Interviewer: What is the target, and where does the binder sit?

Designer: The target is LYR motif-containing protein 2 from Endopterygota, possibly just one domain of it. The binder, a nanobody, is modelled against a mostly helical surface. All structures and outcomes here come from computation, not from measurements of binding.

Interviewer: The target sequence is: MSGKLPRSAMSLKQFMVHQEVLKLYRNIMRTIRQVPDEMDRRYLRDWARNDFRSNRDIKDEFAIKSLIIHGENSLAELRRNLNRTKGS

The starting nanobody is: EVQLVESGGGVVQPGGSLRLSCAASGFIFSLSAMSWVRQAPGKGPEWVSRITPFFGITYYADSVKGRFTISRDNSKNTLYLQMNSLRPEDTALYYCARWDPSRNSFDSSSQGTLVTVSS

The two are predicted to dock like this:
Amino acid sequence: MSGKLPRSAMSLKQFMVHQEVLKLYRNIMRTIRQVPDEMDRRYLRDWARNDFRSNRDIKDEFAIKSLIIHGENSLAELRRNLNRTKGS
Amino acid sequence: EVQLVESGGGVVQPGGSLRLSCAASGFIFSLSAMSWVRQAPGKGPEWVSRITPFFGITYYADSVKGRFTISRDNSKNTLYLQMNSLRPEDTALYYCARWDPSRNSFDSSSQGTLVTVSS
Repeated sequence: MSGKLPRSAMSLKQFMVHQEVLKLYRNIMRTIRQVPDEMDRRYLRDWARNDFRSNRDIKDEFAIKSLIIHGENSLAELRRNLNRTKGS
Repeated sequence: EVQLVESGGGVVQPGGSLRLSCAASGFIFSLSAMSWVRQAPGKGPEWVSRITPFFGITYYADSVKGRFTISRDNSKNTLYLQMNSLRPEDTALYYCARWDPSRNSFDSSSQGTLVTVSS
């Protein structure tokens, strides 16, 4: 028997929270592409990858939700800064 | 141009507390990895703490875990280091710095504020 399953160890709720994290990551990376300065883009992209990779093994639902809140705030701040730099 | 200006250093007794501040300008502060670094007399630089840009994850050197707390206030563009239970070996010049992961080095730092822990 290949070691494919502990299906009973992952709840539907844990799966759904994980999908929220992936969606947040994609939104952050998409938004970073809009940053005009190449060095700023590289800086932000490298840190986004590092932060998500470093925290991919966190299982505690409260900790994951806290990370999502911080990430959403960072995304909002990034969007706010992009709006200030956009010309007409 | 990146500018970092720190404050809050001074003389304190062992077991005491201090809060360092670092005012930042010239970059997107809320989305930068910020660090505290210290240098004791006659020694090389020692990394103390870091806060990451996206998740705000904090990291600490083993020598300060449980005693020091890094934080930031993005509305004031200010980084903080709360230092509790200070010891004589915490005596050092403390400065804040921005880490550049693409160059694997600090690309900006402040001048430093002296913290002296002595009776």

How do they meet?

Designer: Numbering sequentially along each chain, without an antibody scheme, binder F54 lies among target I28, L44, W47 and A48, and binder L31 touches target L44, S74 and L78. The binder's backbone makes hydrogen bonds to target Y43, D51 and S74.

Interviewer: The first mutant swaps F to H at binder position 55. What happens?

Designer: It is expected to hurt. Binder F55 rests against target D51, F52, L67 and G71, whereas the histidine mutant cannot be placed reliably. A more polar ring may suit this partly oily patch poorly.

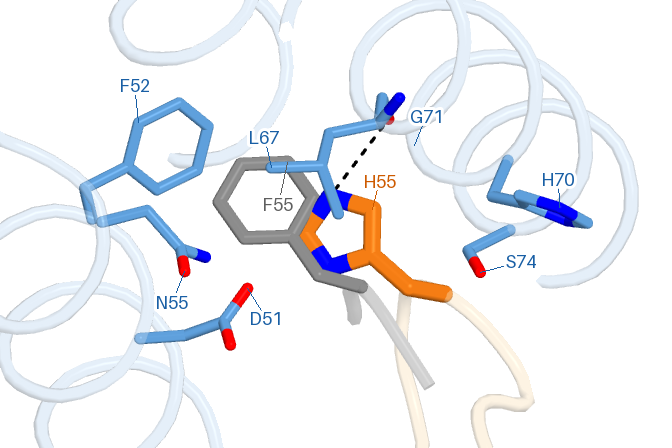
F to H at position 55, with the old side chain gray, the new one orange, and target residues including D51, F52 and L67 blue. Each close-up shows one of several predicted models, with close polar atoms joined by dashes; the text goes by what most predictions agree on, which may be fewer bonds.

Interviewer: And F to L at position 55?

Designer: That is expected to make little difference, so the starting design stays. Leucine keeps the backbone hydrogen bond to target D51 and the packing against F52 and L67, trading target G71 for N55. An aromatic ring seems dispensable here.

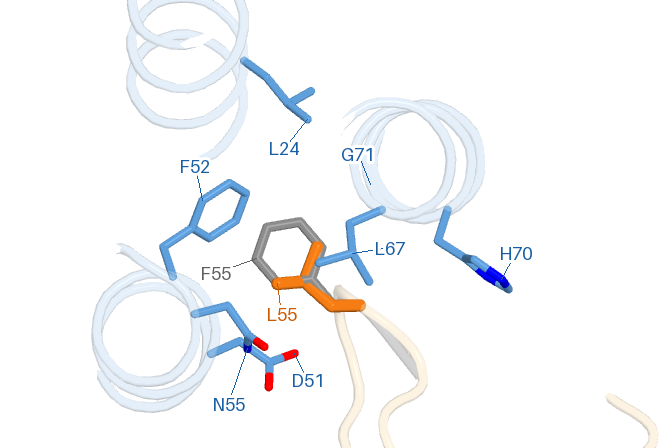
F to L at position 55, near target D51, F52, N55 and L67.

Interviewer: What about A to G at position 33?

Designer: This swap is expected to help, and gives the best design so far. Glycine keeps the backbone hydrogen bond to target Y43 and gives up alanine's contact with target W47. Removing the methyl group may let the loop settle more comfortably, though the contacts alone don't explain the gain.

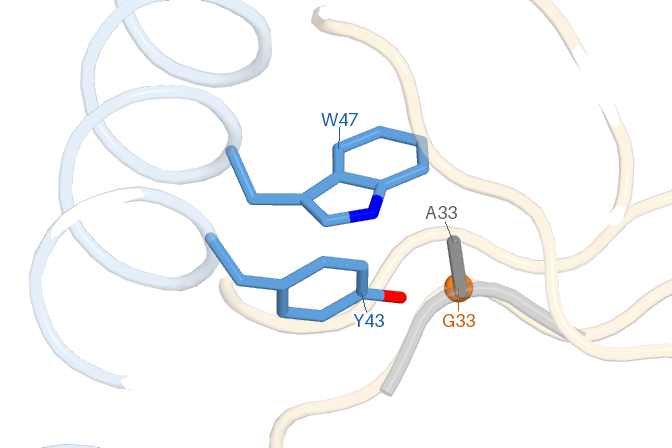
A to G at position 33, beside target Y43 and W47.

Interviewer: With G33 in place, how does R to T at position 103 fare?

Designer: No real change is expected, and arginine stays. It only grazes target M39, and threonine makes no lasting contact, so little seems at stake.

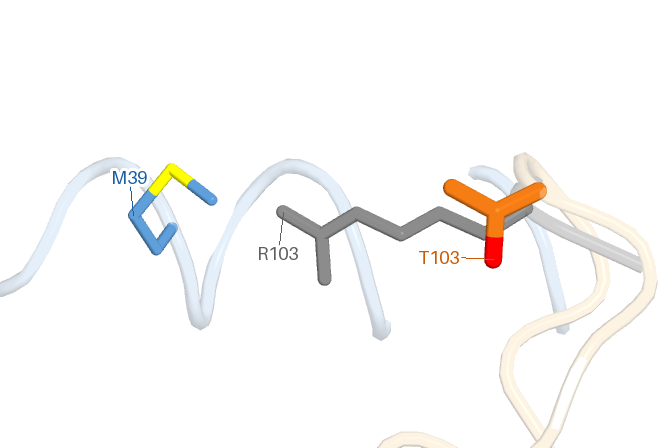
R to T at position 103, with target M39.

Interviewer: What does R to S at position 98 do?

Designer: It is expected to hurt badly. Binder R98 lies against target Y43, and with serine no dependable arrangement of the complex emerges. The long arginine may support both that tyrosine and the binder's own loop.

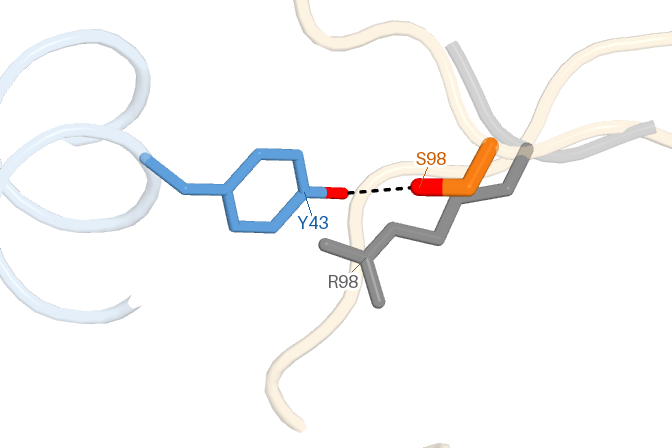
R to S at position 98, with target Y43.

Interviewer: And G to E at position 33?

Designer: That is expected to hurt a great deal. Glycine's backbone bonds to target Y43, but the glutamate mutant has no trustworthy placement. Such a close approach probably leaves little room for a long, charged side chain.

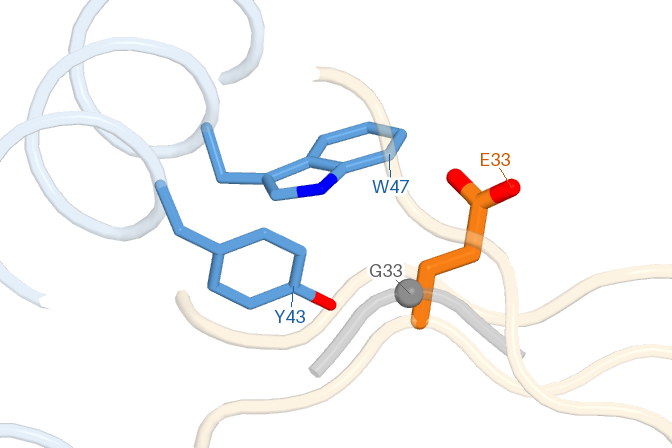
G to E at position 33, beside target Y43 and W47.

Interviewer: What about F to L at position 55 again, now alongside G33?

Designer: This time it is expected to help, and it is carried forward. Leucine retains the contacts with target D51, F52 and L67, though not N55. Elsewhere, binder S30 gains a hydrogen bond to target E77, and binder S102 meets target R42. The benefit may come from a shift across the interface, which would make the swap's value depend on its surroundings.

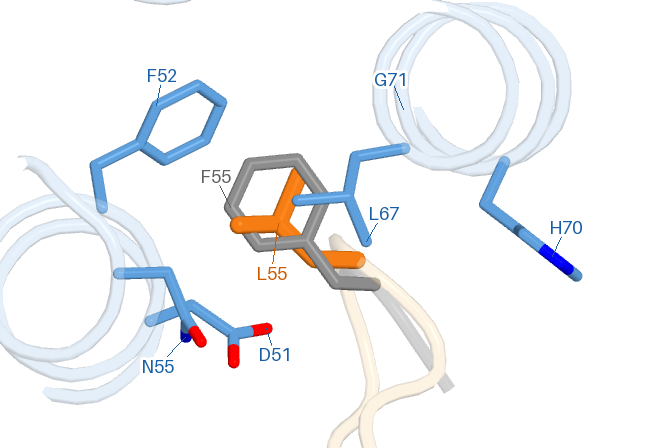
F to L at position 55, among target D51, F52, N55 and L67.

Interviewer: One mutant combines L to Y at position 31, D to S at position 100 and P to Y at position 101. How does it compare?

Designer: Together they are expected to hurt severely. Binder Y31 adds target I32, L75 and a hydrogen bond to the S74 backbone. Binder S100 still touches target Y43, while binder Y101 trades that residue for target N50. However, binder R98 loses its hydrogen bond to target Y43, and binder S30 and S102 lose packing against target E77 and R42. No single swap can be blamed, but local gains can evidently accompany losses elsewhere.

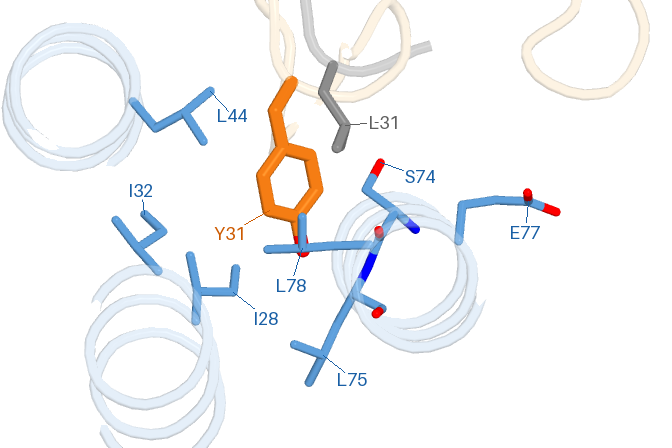
L to Y at position 31, near target I32, L44, S74, L75 and L78.

Interviewer: How about F to W at position 54?

Designer: Tryptophan is expected to help, and joins the best design so far. It keeps phenylalanine's contacts, reaches target I32 and hydrogen-bonds to the backbone of target L44. The larger ring, with its NH donor, plausibly fills this pocket better, outweighing the lost bond between binder S30 and target E77.

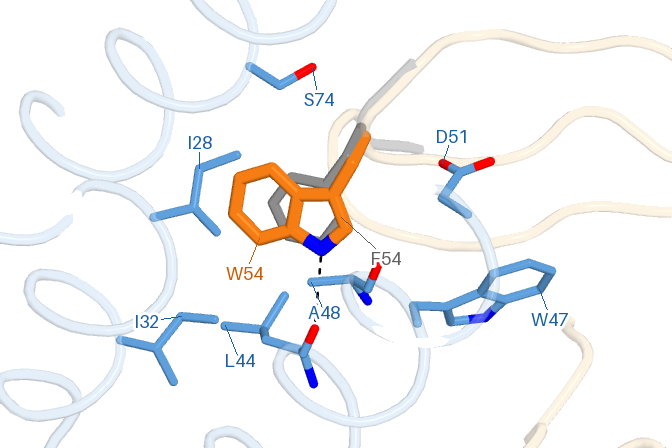
F to W at position 54, among target I28, I32, L44 and W47.

Interviewer: And I to K at position 57?

Designer: This swap is expected to help and is kept. Isoleucine simply leans on target N55 and L67. Lysine still touches L67 while hydrogen-bonding to N55 and the backbone of target D51. A carbon stem with a polar tip seems to match this mixed surface.

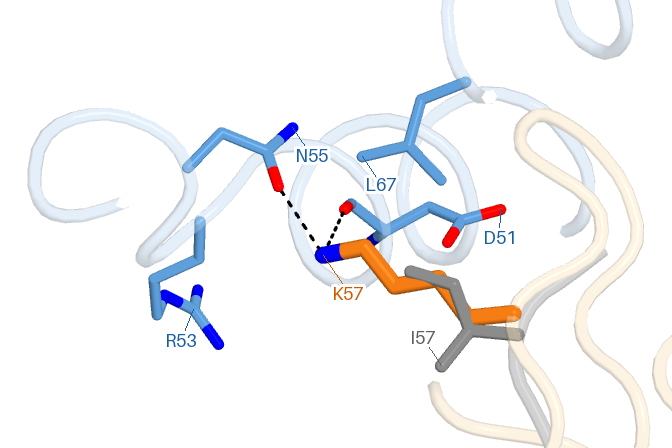
I to K at position 57, near target D51, N55 and L67.

Interviewer: What comes of F to Y at position 106?

Designer: The expected effect is neutral, so phenylalanine stays. Neither ring holds a steady contact with the target.

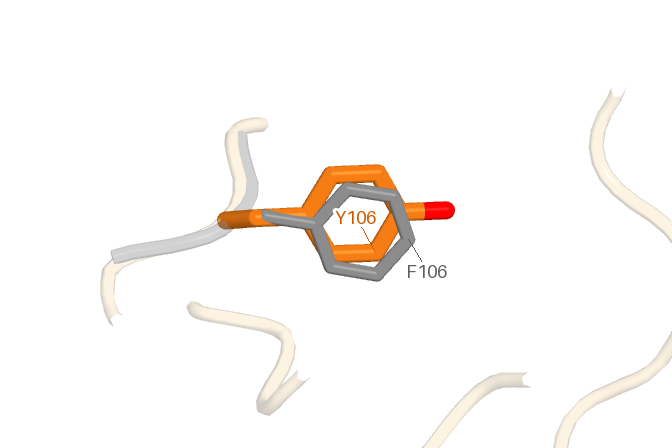
F to Y at position 106, with no target residue near enough to show.

Interviewer: What about G to W at position 33, K to N at position 57 and D to V at position 100 together?

Designer: The combination is expected to hurt greatly. Beforehand, binder G33 and D100 contact target Y43, and binder K57 bonds to target D51 and N55. Afterwards, the binder's position is uncertain. Crowding at position 33 is plausible, but this mutant cannot separate the three effects.

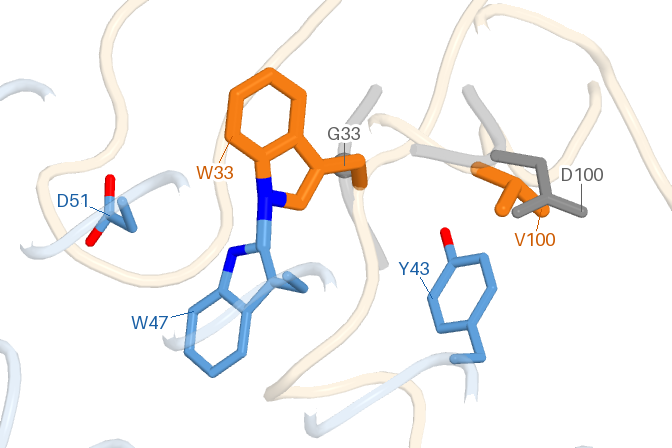
G to W at position 33 and D to V at position 100, with target Y43, W47 and D51.

Interviewer: And R to S at position 103?

Designer: Things are expected to stay about level, and the swap is not kept. Neither residue engages the target consistently, in keeping with the threonine result.

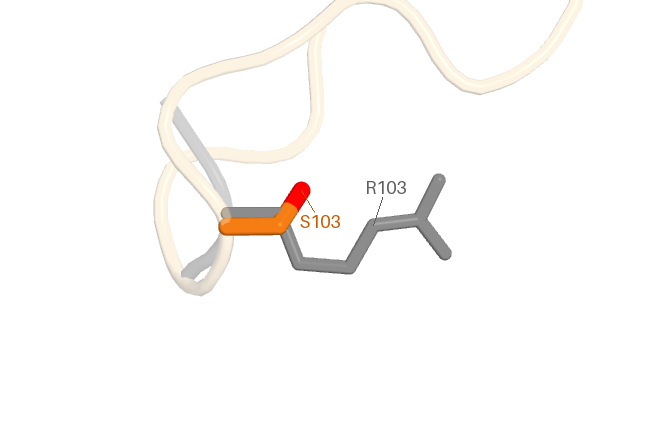
R to S at position 103, with no target residue close enough to draw.

Interviewer: Take I to L at position 28, P to A at position 53 and F to Y at position 106. What follows?

Designer: This trio is expected to help, and all three carry forward. Binder L28 rests on target N81, which isoleucine only brushed. Binder A53 keeps target W47 but loses proline's backbone bond to target S74, and binder Y106 has no steady contact.

Elsewhere, binder L55 gains target N55, and binder D100 forms a salt bridge with target R42, although it also nears the like-charged target D46. Binder W54 loses its contacts with target G71 and L78, and binder K57 its bond to target D51. With so many exchanges, no single swap earns the credit.

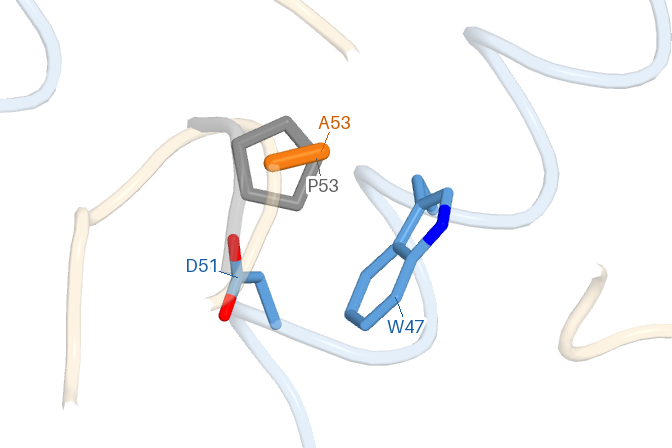
P to A at position 53, beside target W47 and D51.

Interviewer: What happens with W to F at position 54?

Designer: Going back is expected to hurt. Phenylalanine loses packing against target I32, D51 and S74, along with the hydrogen bond to the target L44 backbone. That supports the idea that tryptophan's size and ring NH suit this pocket.

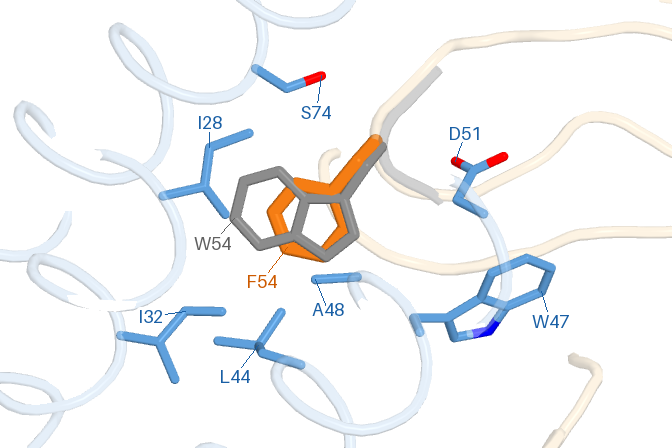
W to F at position 54, among target I32, L44, D51 and S74.

Interviewer: And R to E at position 98?

Designer: Reversing the charge is expected to hurt sharply. Glutamate still touches and hydrogen-bonds to target Y43, and binder W54 gains target L78. But binder D100 loses its salt bridge to target R42 and its packing against Y43, even as it escapes target D46. Arginine may therefore help organize this loop.

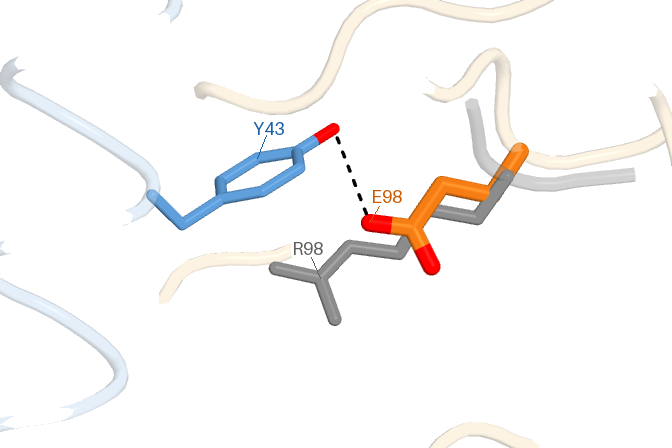
R to E at position 98, with target Y43.

Interviewer: What about R to F at position 98?

Designer: It too is expected to hurt badly. Arginine both bonds to and lies against target Y43, while the phenylalanine mutant yields no reliable complex. Bulk alone appears to be no substitute.

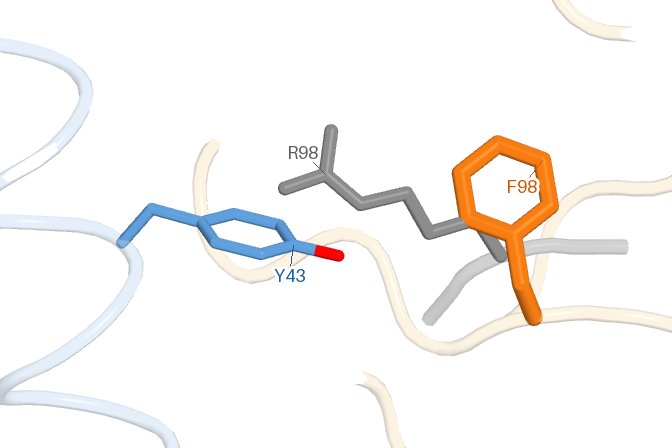
R to F at position 98, with target Y43.

Interviewer: How does L to V at position 55 fare?

Designer: Valine is expected to hurt a lot. It keeps target D51, F52 and L67, losing only N55. That hardly explains the drop, since leucine earlier helped without that contact. Perhaps a shorter side chain, branched next to the backbone, fits this loop poorly.

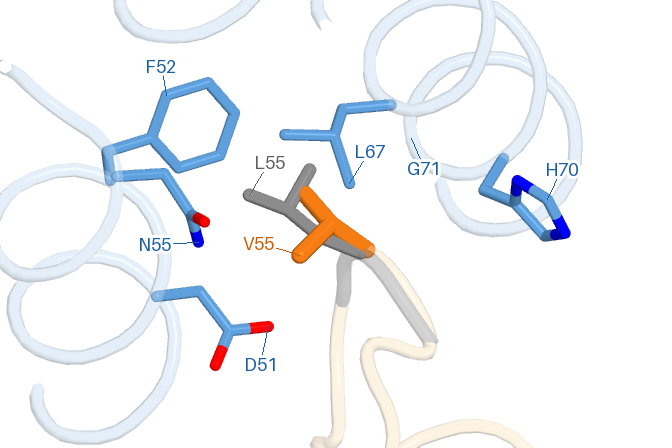
L to V at position 55, near target D51, F52, N55 and L67.

Interviewer: And K to R at position 57?

Designer: It is expected neither to help nor to hurt, so lysine stays. Arginine keeps the hydrogen bond to target N55 and adds packing there, while binder D100 and S102 lose their links to target R42. Either long, basic side chain seems to serve.

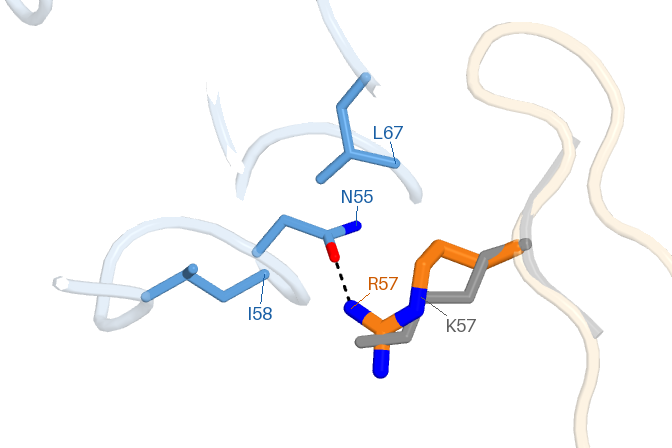
K to R at position 57, near target N55, I58 and L67.

Interviewer: Which design comes out best overall?

Designer: It carries binder L28, G33, A53, W54, L55, K57 and Y106. Its interface is confidently modelled and predicted to be far better than the starting one.

Its sequence is: EVQLVESGGGVVQPGGSLRLSCAASGFLFSLSGMSWVRQAPGKGPEWVSRITAWLGKTYYADSVKGRFTISRDNSKNTLYLQMNSLRPEDTALYYCARWDPSRNSYDSSSQGTLVTVSS

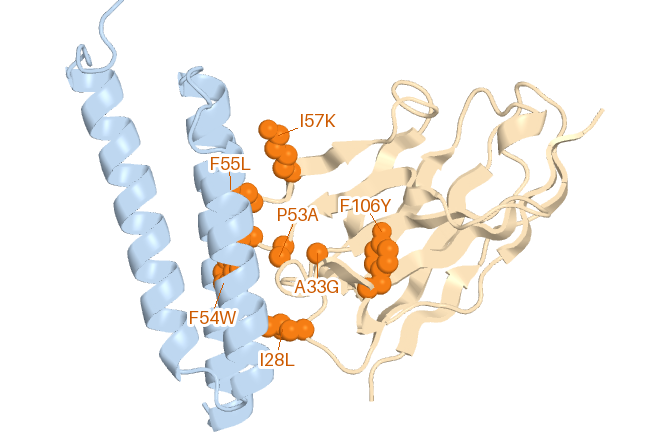
The final complex, with the target pale blue, the binder pale orange and the side chains that differ from the start as orange spheres.

Interviewer: So what does this target want from a binder?

Designer: The predictions favor tryptophan at binder position 54, filling the pocket of target I28, I32, L44, W47 and A48 and bonding to its backbone. Beside it, they favor leucine at binder position 55, against target F52 and L67, and lysine or arginine at binder position 57, reaching target N55.

Around target Y43 and W47, they favor glycine at binder position 33 and arginine at 98. Binder residues 99 to 102 complete that region, with binder D100 pairing with target R42. Binder L28, A53 and Y106 are supported only as a group, and single swaps at binder positions 103 and 106 make little difference.

The predictions argue against histidine or valine at binder position 55, glutamate and probably other large residues at 33, and serine, glutamate or phenylalanine at 98. They also favor judging each swap across the whole interface, because extra contacts in one loop can come with losses in another.